A glutamate sat on a loop at one side of the binding site, its negative charge met by a cluster of basic antibody side chains. It belonged to the target, an 8-oxo-dGTP diphosphatase from Phycisphaerae, and the binder was an antibody Fv. All structures and binding outcomes here were predicted by computer, not measured.

Target sequence: MFCEYASHQQKNQLALSAMTKSVACAIIQNDVGQILIGQRQEEGSLPGYWEFPGGGVEPGELPRQAVIREVEEELGVRGVLKAEAEIITIDPRFKLHFFEVTISETPEALYHQELRWVWPKELHDFKMPPGDEPVLQRLAQEALPD

Starting antibody: VH: QVQLQESGPGLVKPSETLSLTCTVSGFSVGSYWWHWVRQAPGKGLEWLGVIRPKGKTRYNTPFTSRLTISVDTSKNQFSLKLSSVTAADTAVYYCAREDTTPLDHWGQGTLVTVSS VL: EIVLTQSPDFQSVTPKEKVTITCRASQSLLFVIHWYQQKPDQSPKLLIKHASQLESGIPSRFSGSGSGTDFTLTINSLEAEDAATYYCQQAFYLPATFGQGTKLEIK

Co-folded model of the target and the binder:
Amino acid sequence: MFCEYASHQQKNQLALSAMTKSVACAIIQNDVGQILIGQRQEEGSLPGYWEFPGGGVEPGELPRQAVIREVEEELGVRGVLKAEAEIITIDPRFKLHFFEVTISETPEALYHQELRWVWPKELHDFKMPPGDEPVLQRLAQEALPD
Amino acid sequence: QVQLQESGPGLVKPSETLSLTCTVSGFSVGSYWWHWVRQAPGKGLEWLGVIRPKGKTRYNTPFTSRLTISVDTSKNQFSLKLSSVTAADTAVYYCAREDTTPLDHWGQGTLVTVSS
Amino acid sequence: EIVLTQSPDFQSVTPKEKVTITCRASQSLLFVIHWYQQKPDQSPKLLIKHASQLESGIPSRFSGSGSGTDFTLTINSLEAEDAATYYCQQAFYLPATFGQGTKLEIK
Repeated sequence: MFCEYASHQQKNQLALSAMTKSVACAIIQNDVGQILIGQRQEEGSLPGYWEFPGGGVEPGELPRQAVIREVEEELGVRGVLKAEAEIITIDPRFKLHFFEVTISETPEALYHQELRWVWPKELHDFKMPPGDEPVLQRLAQEALPD
Repeated sequence: QVQLQESGPGLVKPSETLSLTCTVSGFSVGSYWWHWVRQAPGKGLEWLGVIRPKGKTRYNTPFTSRLTISVDTSKNQFSLKLSSVTAADTAVYYCAREDTTPLDHWGQGTLVTVSS
Repeated sequence: EIVLTQSPDFQSVTPKEKVTITCRASQSLLFVIHWYQQKPDQSPKLLIKHASQLESGIPSRFSGSGSGTDFTLTINSLEAEDAATYYCQQAFYLPATFGQGTKLEIK
């Protein structure tokens, strides 16, 4: 038990140090097709940037579980998965998992400085993380032409 | 097509306030984040602060008590005031535009000398 | 505050050679690091954004790589016009910070 236990912990440490980081992001649309974004706090990375609700996938957690947990934690509402994950790989060590998520209650800014409903074609008017650009382009293309 | 132009006095006396204006053309000042950066003669680049579309600012720690960055949307300008200057504040001052963290457009720079 | 440490501080180089400049961050920036070129009496010019993305209008002999804390700017075939000081910069955290600079001179 002692030797096996030590070996198992060492493998977990090495695996964690080499693991690809995954983030699960929620694309939440209202009845008119606006998308929910939140402004990051002034502390931490990318302060004051706008983002899709979401966060890091925790050890032992699937991306689809992470996105629902983050929606509840950050917005105070229950989310329901509408569609399977779309994975965007920006860097071999960093993966963004985008899920379409439905909410039926009014979201609260429990984590963000501010929440905003925005049209998909307006997303480029907001300072968004550099990794989000492919998703911003696709969402703008899928929006109906004027 | 985006251009930034610094303007203001090139000479400021010790203990007085350094005041500079950046005039923006080709883009609305209300659409981007705007930075001030300086460079003492023969030295590296030093970040001073940023102003955001709604006027929210962040300043580098040594300058929090002396620095004010402001925006005037009607003139498409943003400005820097640095109070209580000393010879250590002699530098070329740059205004710059941020595009998703990089500073992609810079003004030509203006030398400000702090001297009696 | 994030400290960026460049290496070398200075390098004298022959045209057509490959030049490598490094930037080490005091904590992880993922891939959010930028490189600038500053020629004498000129404003800095953005070369590389987000570790490896070449800015529009910049020659393809410039490239960037790295992630986490270790980043590299490469000039594959140096030209005389590349004599300048090069800076890495981050604004992933505030306050934004610059490396101390690397001066390249042509032999």

Residues marked heavy or light are the antibody's, numbered sequentially along each chain and not by an antibody scheme. Each mutant was built from and compared with the parent, the best design up to that point.

## Mutant 1: heavy 52 and 54

As a result of heavy p.Arg52Leu + p.Lys54Gln, a great deal of predicted affinity was lost. In CDR-H2, heavy Arg52 had formed a salt bridge with target Glu42 and a hydrogen bond to the backbone of target Pro47, while heavy Lys54 lay near target Arg116. The mutant could not be placed reliably on the target. Leucine can make neither of arginine's polar contacts, a plausible cause, though the changes were not separated.

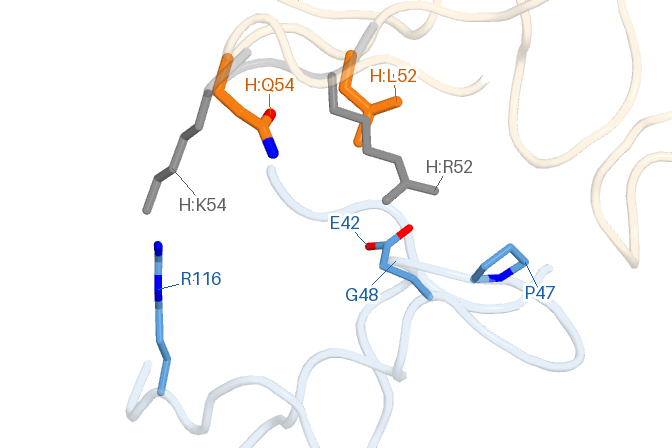
Heavy p.Arg52Leu + p.Lys54Gln, with old side chains in gray, new ones in orange, and target Glu42, Pro47 and Arg116 in blue. In every panel, a dashed line is a polar contact in that particular model; the text follows the consensus of the predictions, so the two can differ.

## Mutant 2: heavy 54

In our computational screen, heavy p.Lys54Asp was predicted to strengthen binding. The aspartate found no lasting partner, so the benefit probably came from removing a positive charge beside target Arg116. Heavy Arg52 lost its bond to target Pro47 and heavy Lys56 stopped packing against target Glu42, yet this mutant became the parent.

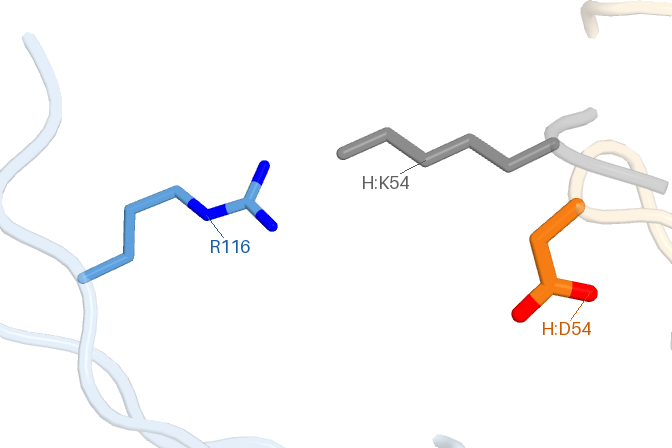
Heavy p.Lys54Asp beside target Arg116.

## Mutant 3: light 92

Consider light p.Phe92Tyr, which left predicted binding about the same. Either ring at this CDR-L3 position rested against target Ser45 and Leu46, and the backbone hydrogen bond with Leu46 persisted. The added hydroxyl seemed to offer nothing and was not kept.

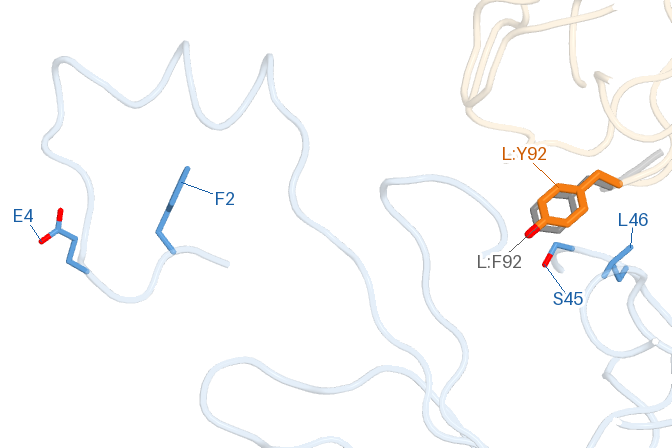
Light p.Phe92Tyr with target Ser45 and Leu46.

## Mutant 4: heavy 52, light 92

With heavy p.Arg52Met + light p.Phe92Tyr introduced, modelled affinity fell sharply, and no trustworthy complex emerged. Since the tyrosine alone had been neutral, suspicion fell on the methionine, which is long and flexible but has no charge to pair with target Glu42.

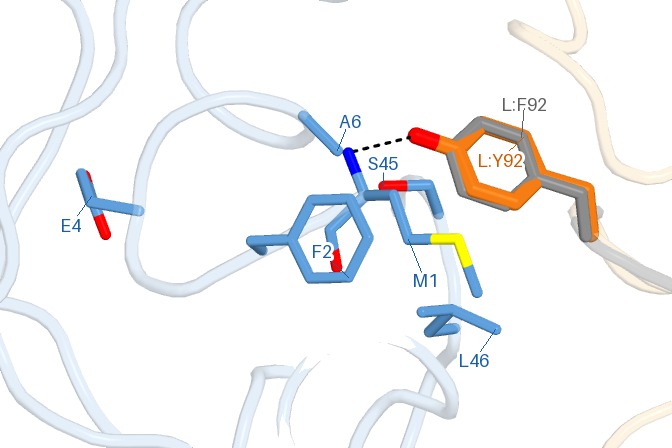
Light p.Phe92Tyr with target Phe2, Ser45 and Leu46.

## Mutant 5: heavy 100

After heavy p.Thr100Ile, the binder roughly matched the parent in predicted affinity. This CDR-H3 threonine had touched target Pro129 and Pro130, whereas isoleucine touched only Pro130. Light Leu30 and Phe92 picked up target Tyr5, but heavy Lys56 lost its hydrogen bond to target Gln113. These effects may have cancelled, and threonine stayed.

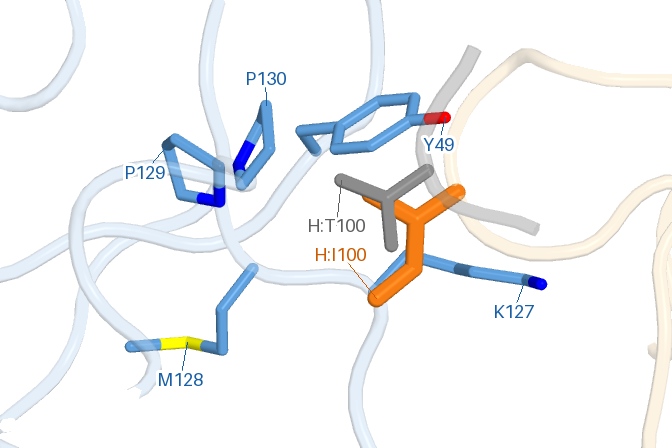
Heavy p.Thr100Ile with target Tyr49, Pro129 and Pro130.

## Mutant 6: light 32

As a result of light p.Val32Ile, predicted affinity was neither clearly gained nor lost. Valine at this CDR-L1 position had no persistent contact, and the larger isoleucine reached target Met1 and Phe2. Chain ends are often mobile, so touching them may have been worth little. The parent was unchanged.

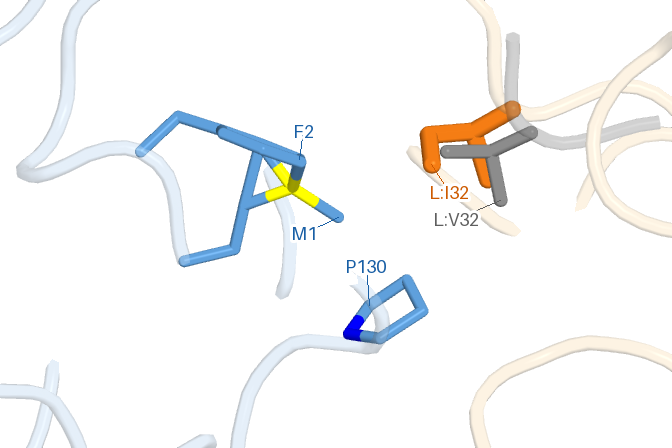
Light p.Val32Ile with target Met1, Phe2 and Pro130.

## Mutant 7: heavy 52

In our screen, heavy p.Arg52Ile was predicted to weaken binding greatly. The parent's arginine had paired with target Glu42, and with a branched hydrocarbon in its place the antibody had no convincing position on the target. Made alone, this change tied the loss to position 52, most likely through the missing salt bridge.

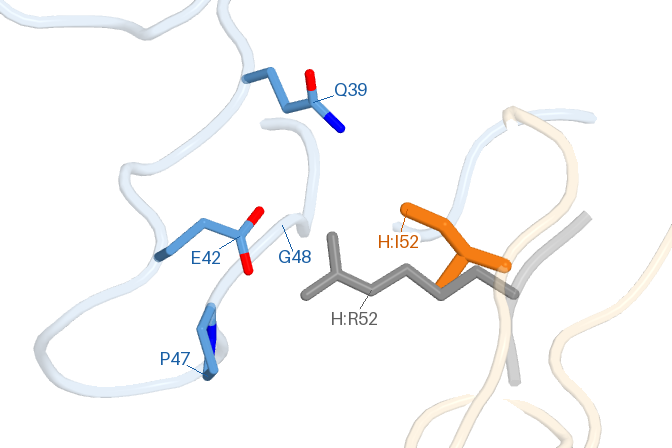
Heavy p.Arg52Ile with target Gln39, Glu42 and Pro47.

## Mutant 8: heavy 32, light 31

Consider heavy p.Tyr32Glu + light p.Phe31Ile, which improved predicted binding. In CDR-H1, heavy Tyr32 had only grazed target Lys127, but glutamate formed a salt bridge with it. Light Ile31 kept the phenylalanine's contacts with target Met1 and Ile90 while giving up Phe2, Phe94 and Pro130.

Elsewhere, heavy Arg52 regained its bond to target Pro47, heavy Thr101 settled against target Tyr49, and light Ser67 traded a hydrogen bond to target Arg93 for packing against Asp91. The new charge pair was an appealing explanation, but neither change was tested alone. Both entered the parent.

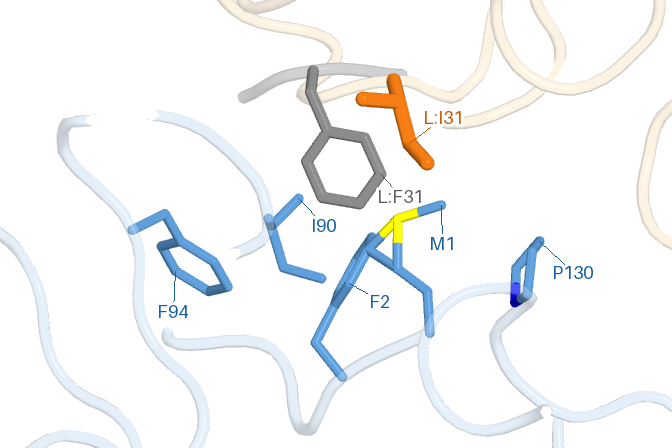
Light p.Phe31Ile with target Met1, Ile90, Phe94 and Pro130.

## Mutant 9: heavy 52, light 30

With heavy p.Arg52Ile + light p.Leu30Trp introduced, computed affinity dropped steeply. Heavy Ile52 made neither of arginine's links to target Glu42 and Pro47. Light Trp30 kept leucine's contacts with target Phe2 and Phe94 and added Met1, Ile90 and Pro130, while light Ile31 and Ser67 lost their packing against target Ile90 and Asp91, respectively. The broader hydrophobic contact evidently could not make up for the arginine, and tryptophan's own effect remained unknown.

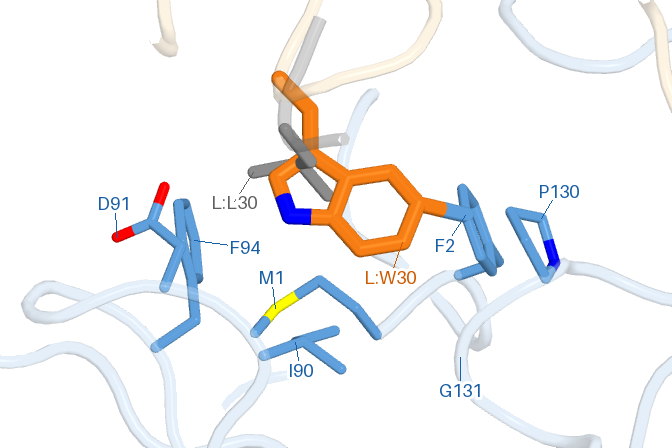
Light p.Leu30Trp with target Phe2, Ile90, Phe94 and Pro130.

## Mutant 10: heavy 100, light 93

After heavy p.Thr100Tyr + light p.Tyr93Gln, the binder showed a large predicted loss relative to the parent. Heavy Thr100 had sat against target Pro130, and light Tyr93 against target Gly44 and Ser45. The new complex was too uncertain for its contacts to be read. Crowding at heavy 100, removal of a flat ring from the target's loop, or both could have been responsible.

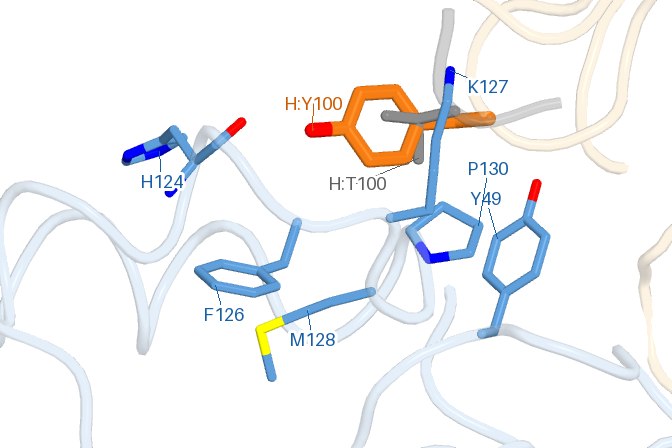
Heavy p.Thr100Tyr with target Tyr49, Lys127 and Pro130.

## Mutant 11: light 92 and 93

As a result of light p.Phe92Ser + p.Tyr93Arg, predicted affinity was lost. Light Ser92 preserved the backbone hydrogen bond with target Leu46, but not the ring's packing against target Phe2, Ser45 and Leu46. Light Arg93 still lay along target Gly44 and Ser45. That pointed toward the missing phenylalanine, although the added charge could also have mattered.

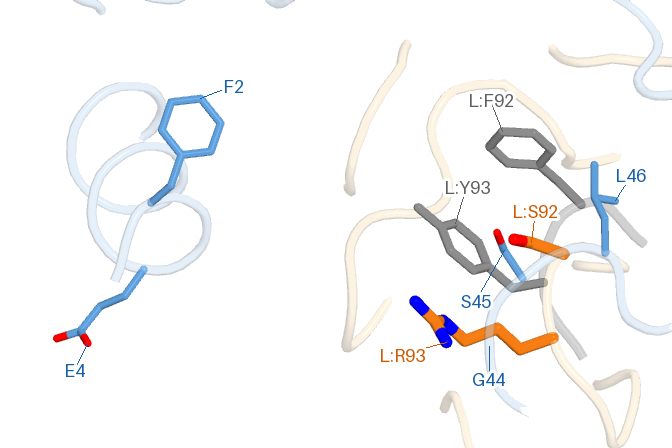
Light p.Phe92Ser + p.Tyr93Arg with target Gly44, Ser45 and Leu46.

## Mutant 12: heavy 56 and 100

In our screen, heavy p.Lys56Gln + p.Thr100Trp was predicted to weaken binding. Heavy Gln56 hydrogen-bonded to target Gln39 instead of Gln113. Heavy Trp100 spread beyond target Pro130 onto Met1, Leu46, Tyr49 and Lys127 through Pro129, and bonded to the backbone of Met128.

The antibody also shifted. Heavy Arg58 packed against target Glu42 but lost its bond to that residue's backbone, and light Leu30 and Ile31 came away from target Phe94 and Ile90. Local gains may have been paid for across the interface.

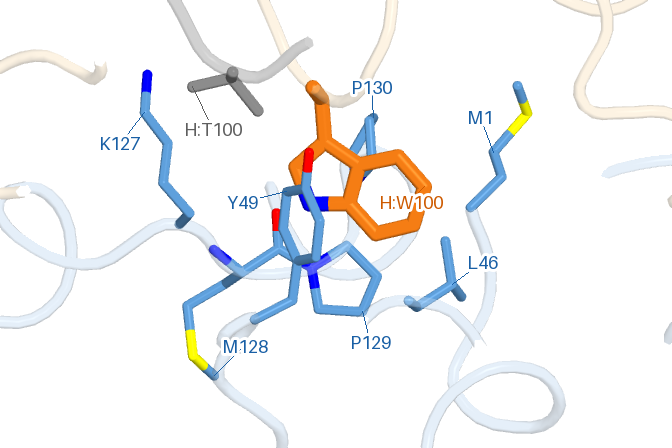
Heavy p.Thr100Trp with target Leu46, Tyr49, Met128 and Pro130.

## Mutant 13: light 28 and 30

Consider light p.Ser28Pro + p.Leu30Lys, which made predicted binding much worse. Neither residue at light 28 had a stable target contact. Light Lys30 still touched target Phe94 but lost leucine's contact with Phe2. A charge beside this hydrophobic patch could have been costly, or proline could have strained CDR-L1. The contacts alone did not explain so large a drop.

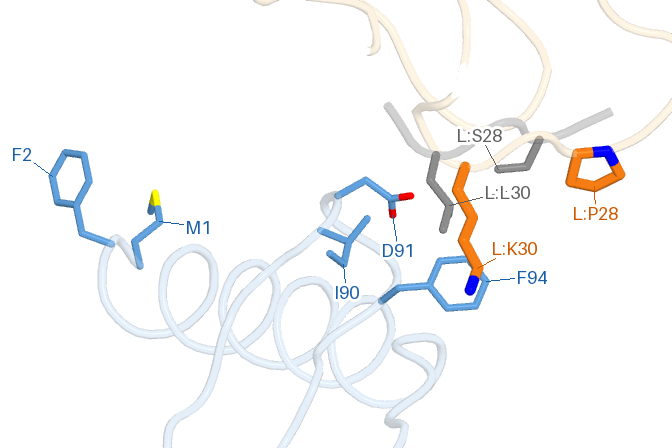
Light p.Ser28Pro + p.Leu30Lys with target Phe2, Ile90 and Phe94.

## Mutant 14: heavy 102

With heavy p.Pro102Asn introduced, predicted affinity rose. Neither residue engaged the target consistently, but nearby the backbone of heavy Asp99 gained a hydrogen bond to target Lys127, and heavy Thr100 came to rest against target Tyr49. Removing proline's backbone constraint may have let CDR-H3 fit more closely. The change was kept.

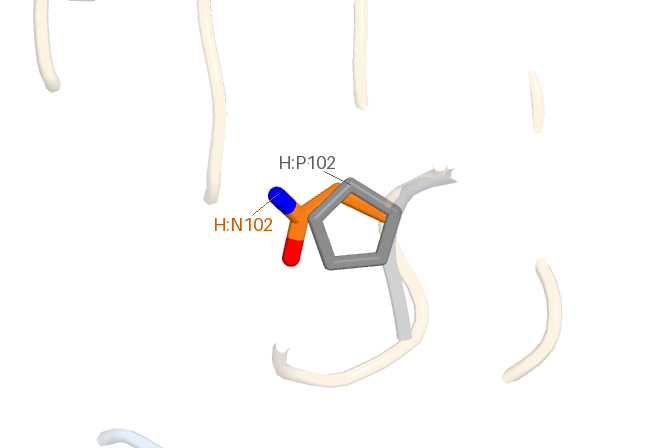
Heavy p.Pro102Asn, with no target residue close enough to draw.

## What the predictions favored

Mutant 14 was the best design overall, with far better predicted binding than the start. It carried heavy p.Tyr32Glu + p.Lys54Asp + p.Pro102Asn and light p.Phe31Ile.

Final antibody: VH: QVQLQESGPGLVKPSETLSLTCTVSGFSVGSEWWHWVRQAPGKGLEWLGVIRPDGKTRYNTPFTSRLTISVDTSKNQFSLKLSSVTAADTAVYYCAREDTTNLDHWGQGTLVTVSS VL: EIVLTQSPDFQSVTPKEKVTITCRASQSLLIVIHWYQQKPDQSPKLLIKHASQLESGIPSRFSGSGSGTDFTLTINSLEAEDAATYYCQQAFYLPATFGQGTKLEIK

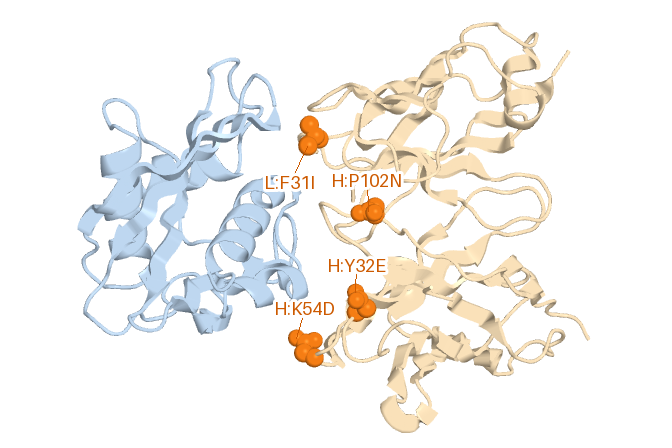
The final complex, with the target in pale blue, the antibody in pale orange and side chains that differ from the start as orange spheres.

On the heavy chain, the predictions favored matched charges. Target Glu42 was held by heavy Arg52, Lys56 and Arg58, and every mutant lacking Arg52 fared far worse. Aspartate was preferred to lysine at heavy 54, near target Arg116, and the best design paired heavy Glu32 with target Lys127. Heavy Trp33 and residues 98 to 101 covered the surface around target Tyr49, Lys127 and Pro130, with a compact side chain at heavy 100 and asparagine in place of proline at 102.

On the light chain, they favored aliphatic residues at 30 and 31 against target Phe94 and Ile90, and aromatic rings at 92 and 93 along target Gly44 to Leu46. The clearest thing to avoid was a hydrophobic replacement for heavy Arg52. Large rings at heavy 100, proline or lysine at light 28 and 30, and loss of the light CDR-L3 rings also looked unfavorable, though each was seen only alongside another change.